# Nanobody mutations at the interface with an archaeal PadR family transcriptional regulator

Target, a PadR family transcriptional regulator from Archaea (possibly one domain of it): MRGFLSFLILWLLNKKPMNGAELASEIEKRKGFRPNPGTIYPALKELTIKKVIIIKAGNGNRKIYTITPNGKEELEIAKAIFLKTFYDVISK

Starting nanobody binder, numbered sequentially along the chain: QVQLVESGGGLVQAGGSLRLSCAASGSTLSKYDIGWYRQAPGKQRDFLAVITDVGVTNYADSVKGRFTISRDNAKNTAYLQMNSLKVEDTAVYYCAAWGPYSDGIGYWGQGTQVTVSS

Predicted complex (target, then binder):
Amino acid sequence: MRGFLSFLILWLLNKKPMNGAELASEIEKRKGFRPNPGTIYPALKELTIKKVIIIKAGNGNRKIYTITPNGKEELEIAKAIFLKTFYDVISK
Amino acid sequence: QVQLVESGGGLVQAGGSLRLSCAASGSTLSKYDIGWYRQAPGKQRDFLAVITDVGVTNYADSVKGRFTISRDNAKNTAYLQMNSLKVEDTAVYYCAAWGPYSDGIGYWGQGTQVTVSS
């Protein structure tokens, strides 16, 4: 998983399917900066190659990404590692 | 500019098979995600299938197991293999291309008619 951006994308898609623009907006709300197309779309491509997300296109003619079962498993592993790391920081 | 032309449509009996082609000209398809849609009279265009520039696929639930999308970048062409056709598959079929850095479709073909008789 490529860094914190990929984790955040996966976490957001676990909430609901989104297109790239919606993801960029949600990331901006949390990081204060909107990822540009040259950053977010390669991250989405990598996650798609790993089969942790899939492309779904609905009636709106836009690419929509959704998390897969493999993606949900990877997200839970990443959360556990993140929580363990955060717990160490707080208790020290 | 990319120009997309669908072919391979026609009349087929229910339970039959048909292979649609989407040939591109003006530019290569190799960096595009390619999709297939269909539109029955009086209805909106419905998504059927997508194949990414690296070959990852996904399908609408209504066609899973019956339709297969593929691409041949050397021939600058994408395909939709349609098996176990039903009367409700009757529609105009369109191919579409998404650019690598966008959510929206940049190019549409003109469509090819598929008619499934009972």

Every structure and every effect on binding described here comes from computation rather than experiment.

## The CDR3 and CDR2 loops

The first mutant combines Ser102Asp and Gly104Thr in the binder's CDR3. Ser102 forms a backbone hydrogen bond to target Lys63, while Gly104 grazes target Asn61 and Arg62. The pair is expected to leave affinity about intact. Asp102 loses that bond and only brushes target Tyr41 and Lys63, and Thr104 adds no firm contact. The starting design remains the running best.

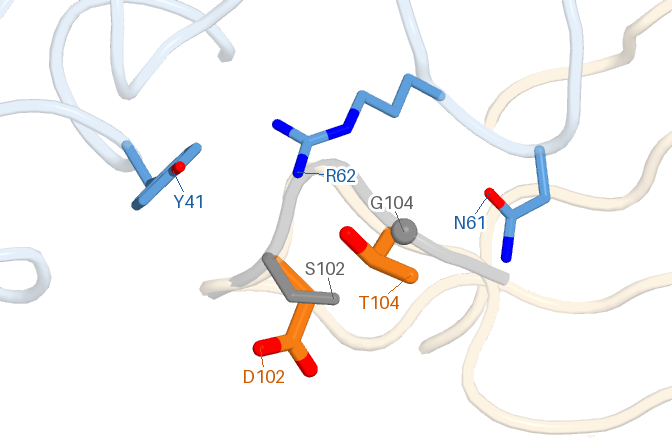
Ser102Asp and Gly104Thr near target Tyr41, Asn61 and Arg62, with old side chains gray, new ones orange and target residues blue. The close-ups each come from a single predicted structure, whose polar contacts are dashed; the text counts only contacts that most of the models share.

Val50Leu lengthens a CDR2 side chain resting on target Ile55, and Asp103Tyr replaces a CDR3 residue that hydrogen-bonds to target Tyr41 and the backbones of Gly20, Ala21 and Lys63. With both in place, the target is predicted to be engaged worse than by the running best. No reliable pose emerges. A bulky ring may be unable to replace a compact carboxylate against the target backbone, though Leu50 could also contribute.

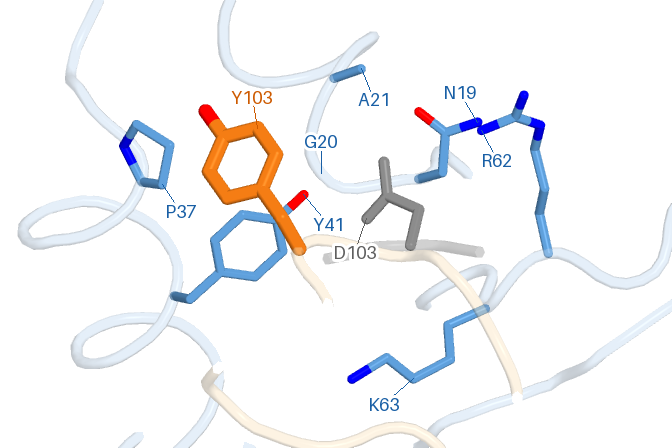
Asp103Tyr, overlaid on the earlier pose, near target Gly20, Ala21, Tyr41 and Lys63.

Asn58Lys and Ser102Thr come next. In CDR2, Asn58 lies against target Ile54 and hydrogen-bonds to the Ile55 backbone, while Ser102 has its bond to target Lys63. This mutant is modelled to associate less readily than the running best. Its placement is uncertain, but a long, charged lysine plausibly fits the target strand less well than a short amide.

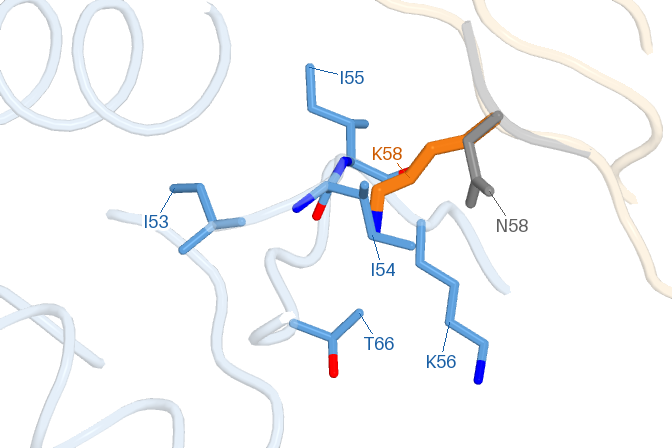
Asn58Lys, overlaid on the earlier pose, near target Ile54, Ile55 and Lys56.

Asp53Gly and Val56Phe alter CDR2, where Asp53 forms a salt bridge with target Lys45 and Val56 sits against target Thr48. The predictions mark this pair as a loser for binding, and the complex cannot be modelled with confidence. Glycine cannot keep the salt bridge, and phenylalanine may crowd the target helix.

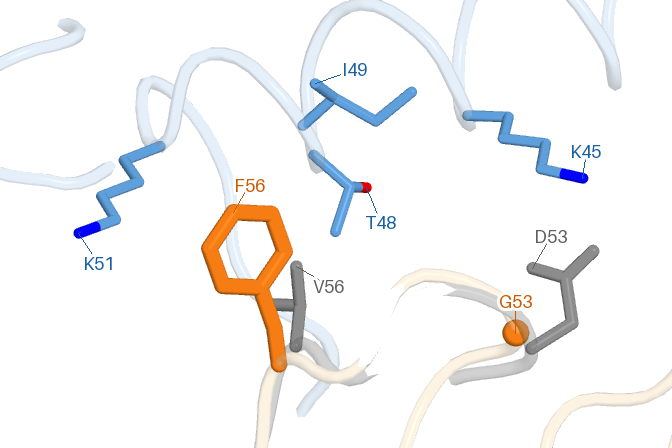
Asp53Gly and Val56Phe near target Lys45, Thr48 and Ile49.

## Around target Lys63 and Tyr41

Trp98Phe and Gly99Leu change adjacent CDR3 residues. Trp98 leans on target Lys63, which Gly99 only skims. The mutant shows better predicted binding. Phe98 keeps the contact with a smaller ring, while Leu99 makes no lasting contact with the target. The contacts do not explain the gain, although leucine might restrain the loop. Both mutations enter the running best.

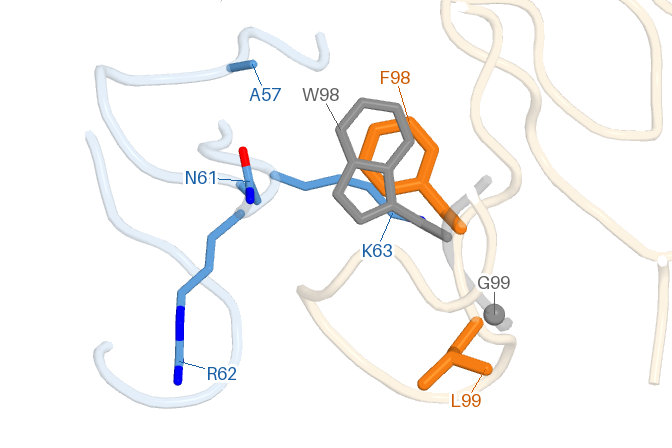
Trp98Phe and Gly99Leu near target Asn61, Arg62 and Lys63.

Phe98Trp restores the larger ring against target Lys63, alongside Ser102Trp at a serine now only lightly touching target Tyr41 and Lys63. Together they are expected to lower affinity sharply, and no dependable pose is found. Since the starting design accommodates Trp98, crowding by Trp102 is the likelier cause.

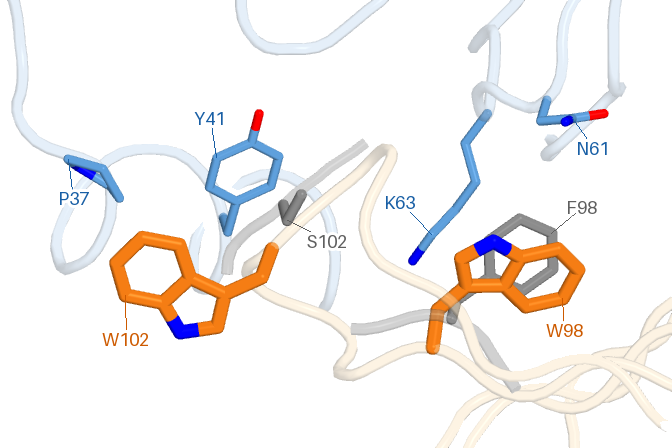
Phe98Trp and Ser102Trp, overlaid on the earlier pose, near target Tyr41 and Lys63.

Asp33Tyr replaces the CDR1 residue that forms a salt bridge with target Lys63, and Pro100Val changes a CDR3 residue with no stable target contact. With these in place, predicted engagement is far worse than for the running best. The binder's position is unresolved, but leaving the lysine without its acidic partner is a plausible cost.

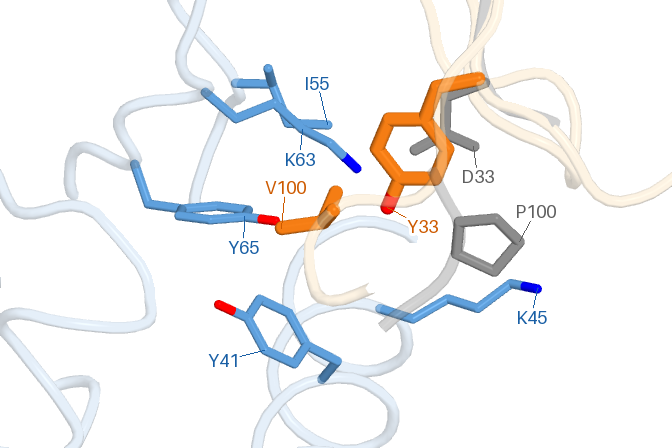
Asp33Tyr and Pro100Val, overlaid on the earlier pose, near target Lys45, Ile55 and Lys63.

Asn58Ser and Tyr101Ser shorten two side chains. Asn58 holds the target strand at Ile54 and Ile55, and Tyr101 covers target Pro37, Tyr41 and Pro42. The mutant is computed to associate much less readily than the running best and has no trustworthy pose. Trimming both the strand contact and a ring suited to proline and aromatic surfaces may remove too much at once.

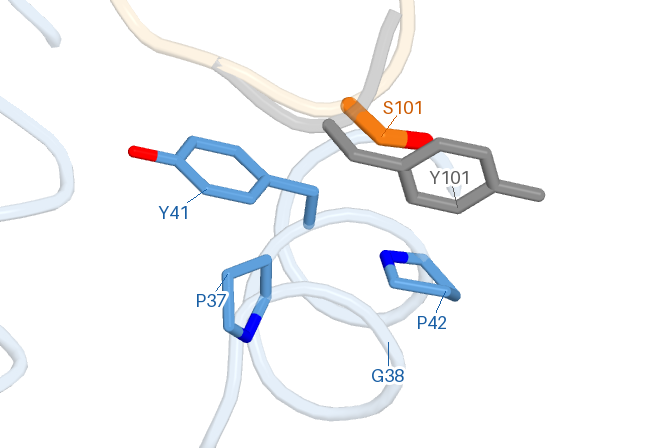
Tyr101Ser near target Pro37, Gly38, Tyr41 and Pro42.

Asp33Tyr returns with Asp103Gln. Asp33 pairs with target Lys63, while Asp103 keeps its hydrogen bonds and also rests against target Arg62. The pair is a predicted loser by a wide margin, with no reliable placement. Both carboxylates are gone, and glutamine, although polar, probably lacks the length and charge that suit the target backbone at Gly20 and Ala21.

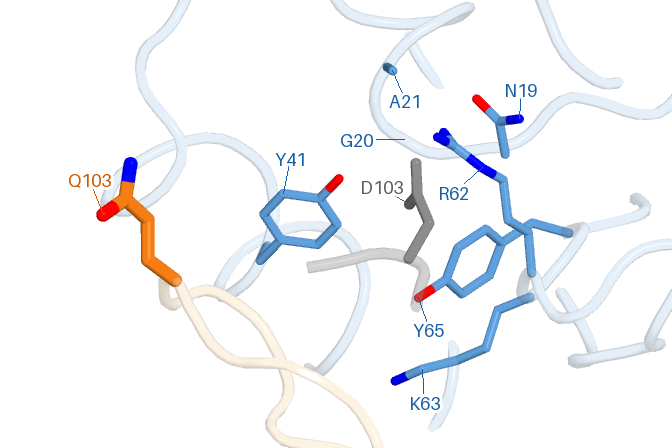
Asp103Gln, overlaid on the earlier pose, near target Gly20, Ala21, Tyr41 and Arg62.

Val56Thr accompanies Asp103Ile. Val56 now makes only glancing contact with target Thr48 and Ile49, whereas Asp103 is extensively hydrogen-bonded. This mutant shows far poorer modelled binding, and its pose is undetermined. An isoleucine side chain cannot accept hydrogen bonds, making position 103 the stronger suspect, though its effect is not isolated.

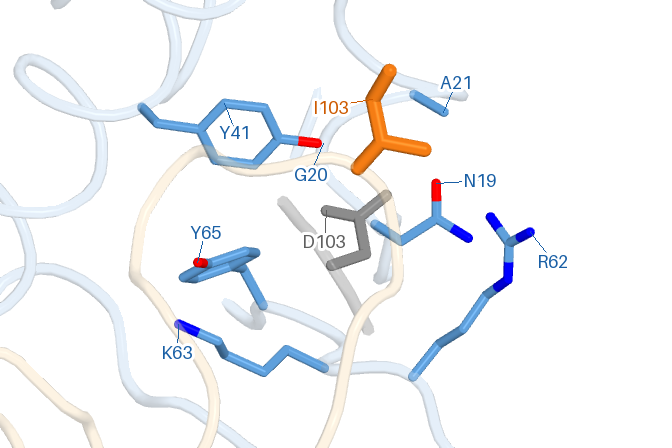
Asp103Ile, overlaid on the earlier pose, near target Gly20, Ala21, Tyr41 and Arg62.

## The target's proline patch, Arg62 loop and Thr48 helix

Tyr101Ser is now paired with Ile105Val in CDR3. Tyr101 spans target Pro37, Tyr41 and Pro42, and Ile105 meets target Asn61 through packing and a backbone hydrogen bond. The mutations are expected to lower affinity. Val105 preserves both interactions, but Ser101 packs only against Tyr41, suggesting that uncovering the prolines is the cost here.

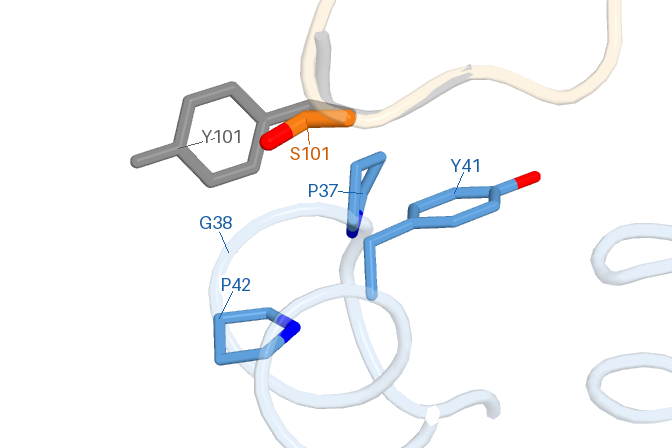
Tyr101Ser beside target Pro37, Tyr41 and Pro42.

The next mutant carries Pro100Val and Gly104Arg. Pro100 has no consistent target partner, and Gly104 just reaches target Asn61. With these mutations, the target is predicted to be engaged better than by the running best. Val100 still makes no regular contact, while Arg104 lies against target Arg62 despite their like charges. The added packing may outweigh the repulsion, or valine may reshape the loop. Both are carried forward.

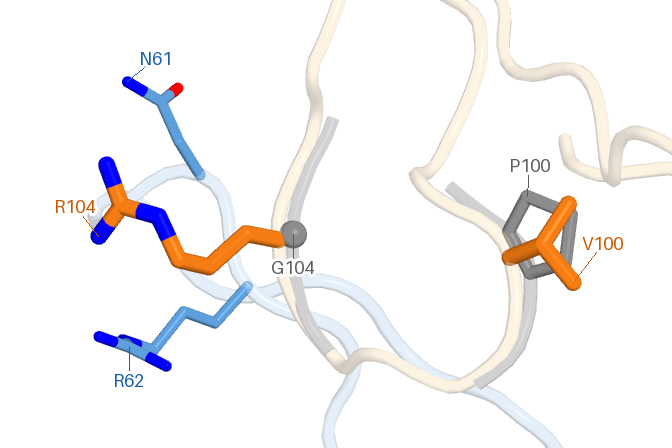
Pro100Val and Gly104Arg near target Asn61 and Arg62.

Thr52Val changes a CDR2 residue that grazes target Thr48 and Ile55, while Arg104Leu replaces the positive side chain beside target Arg62. The mutant is modelled to associate more readily than the running best. Val52 settles against target Lys45 and Thr48, and Leu104 keeps the Arg62 packing without the charge.

Elsewhere, salt bridges form from binder Asp33 to target Lys45 and from binder Asp103 to target Arg62, and the binder's Gly55 backbone hydrogen-bonds to target Lys51. Binder Asp53 loses target Lys45, and binder Val54 leaves target Ile49. Closer nonpolar packing and better charge pairing could each help. This mutant becomes the running best.

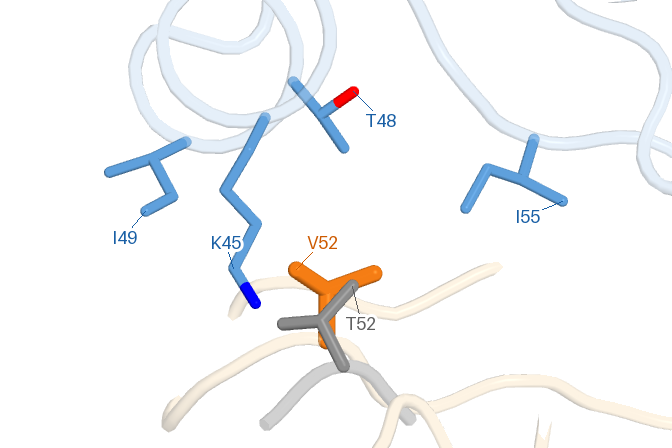
Thr52Val near target Lys45, Thr48, Ile49 and Ile55.

Tyr101Ser is combined with Leu104Arg, altering the ring over target Pro37, Tyr41 and Pro42 and the leucine on target Arg62. The computed verdict is roughly neutral for binding. Ser101 retains only Tyr41, Arg104 again brings like charges together, and binder Asp103 loses its salt bridge to Arg62. The contacts do not explain this tolerance, which suggests that the value of Tyr101 depends on context. Neither mutation is kept.

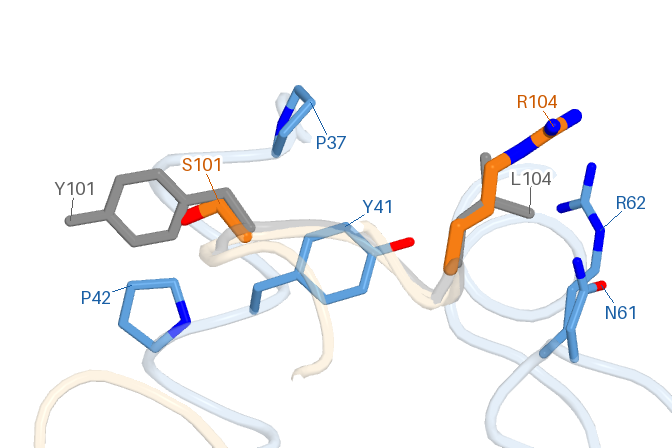
Tyr101Ser and Leu104Arg near target Pro37, Tyr41, Pro42 and Arg62.

Tyr101Ser next appears with Ser102Gly. Tyr101 covers the same patch, and Ser102 brushes target Tyr41 and Lys63. The mutant shows much poorer predicted binding. Ser101 now scarcely reaches target Pro37 and Tyr41, while Gly102 keeps only the faint contacts of the serine it replaces. A flexible glycine beside the missing ring may let the loop slacken.

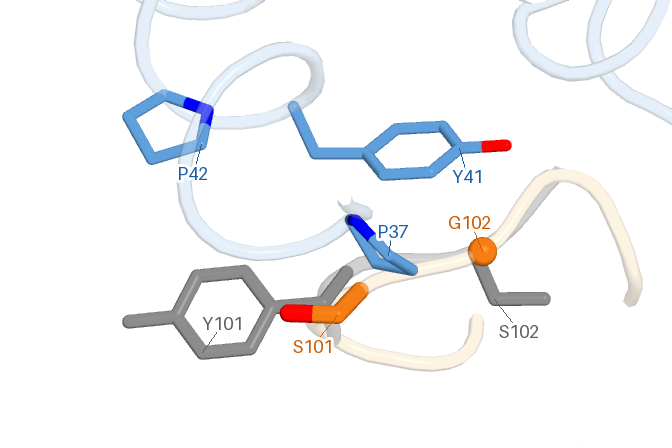
Tyr101Ser and Ser102Gly near target Pro37, Tyr41 and Pro42.

## CDR1 and CDR2 beside target Lys45

Val52Thr and Thr57Ala both lie in CDR2. Val52 presses on target Lys45 and Thr48, while Thr57 has no persistent target contact. The pair is expected to lower affinity. Thr52 only skims target Thr48 and Ile55, and Ala57 makes no steady contact.

Binder Asp53, Val54 and Ser102 regain their starting interactions, but binder Gly55 loses its bond to target Lys51, Val56 leaves target Ile49, and Asp33 stops packing against target Lys63. A methyl group at position 52 probably suits the helix better than a hydroxyl, though Ala57 may share responsibility.

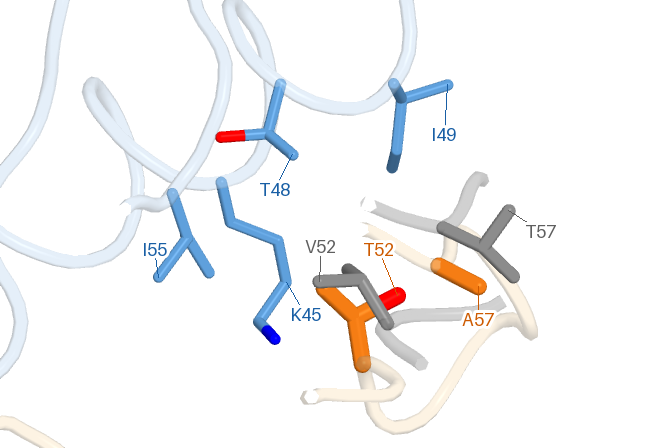
Val52Thr and Thr57Ala near target Lys45, Thr48, Ile49 and Ile55.

Asp33Tyr is paired with Thr57Ala. Asp33 now bridges both target Lys45 and Lys63, while Thr57 has no regular partner. With these in place, modelled engagement is worse than for the running best. Tyr33 rests on target Ile55 instead, Ala57 adds no contact, and binder Val52 loses target Lys45. Binder Tyr37 meets target Ala57, and the backbones of binder Leu99 and Ser102 bond to target Lys63, but these gains apparently do not offset the lost salt bridges.

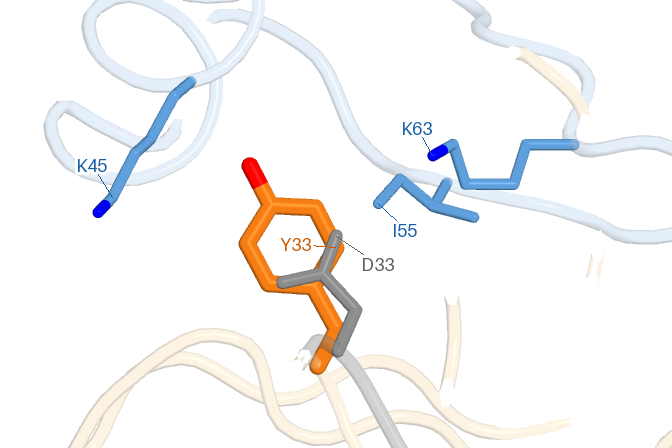
Asp33Tyr near target Lys45, Ile55 and Lys63.

## The interface as a whole

The overall best design carries Thr52Val, Trp98Phe, Gly99Leu, Pro100Val and Gly104Leu. It is predicted to bind far better than the starting design, with moderate confidence in its modelled interface.

Final sequence: QVQLVESGGGLVQAGGSLRLSCAASGSTLSKYDIGWYRQAPGKQRDFLAVIVDVGVTNYADSVKGRFTISRDNAKNTAYLQMNSLKVEDTAVYYCAAFLVYSDLIGYWGQGTQVTVSS

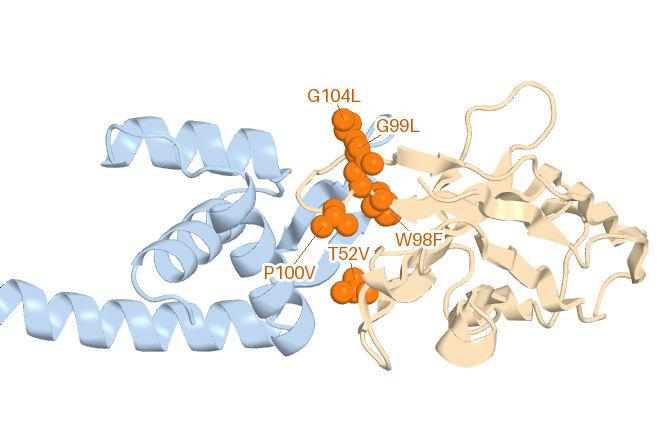
The final complex, with the target pale blue, the binder pale orange and side chains that differ from the start as orange spheres.

The predictions favor acidic residues at two binder positions: Asp33 pairs with target Lys45 and Lys63, and Asp103 binds target Tyr41, Arg62 and the backbone at Gly20 and Ala21. Every mutant replacing either fares worse, although each also carries a second mutation. The same holds for binder Asn58, whose short amide meets the backbone of target Ile55.

Around these polar contacts, the favored binder side chains are nonpolar or aromatic: Val52 and Val56 on the target's Thr48 helix, Phe47 and Val50 on its strand at Ala57 and Ile55, Phe98 on Lys63, Leu104 on Arg62 and Ile105 on Asn61. Position 104 also accepts arginine, so packing may matter more there than charge. Binder Tyr101 is usually preferred to serine over the target prolines, while Leu99 and Val100 may at most help indirectly.

The predictions argue against neutralizing positions 33 or 103, placing tryptophan or glycine at 102, putting a large ring at 56, or shortening 58 and 101 together.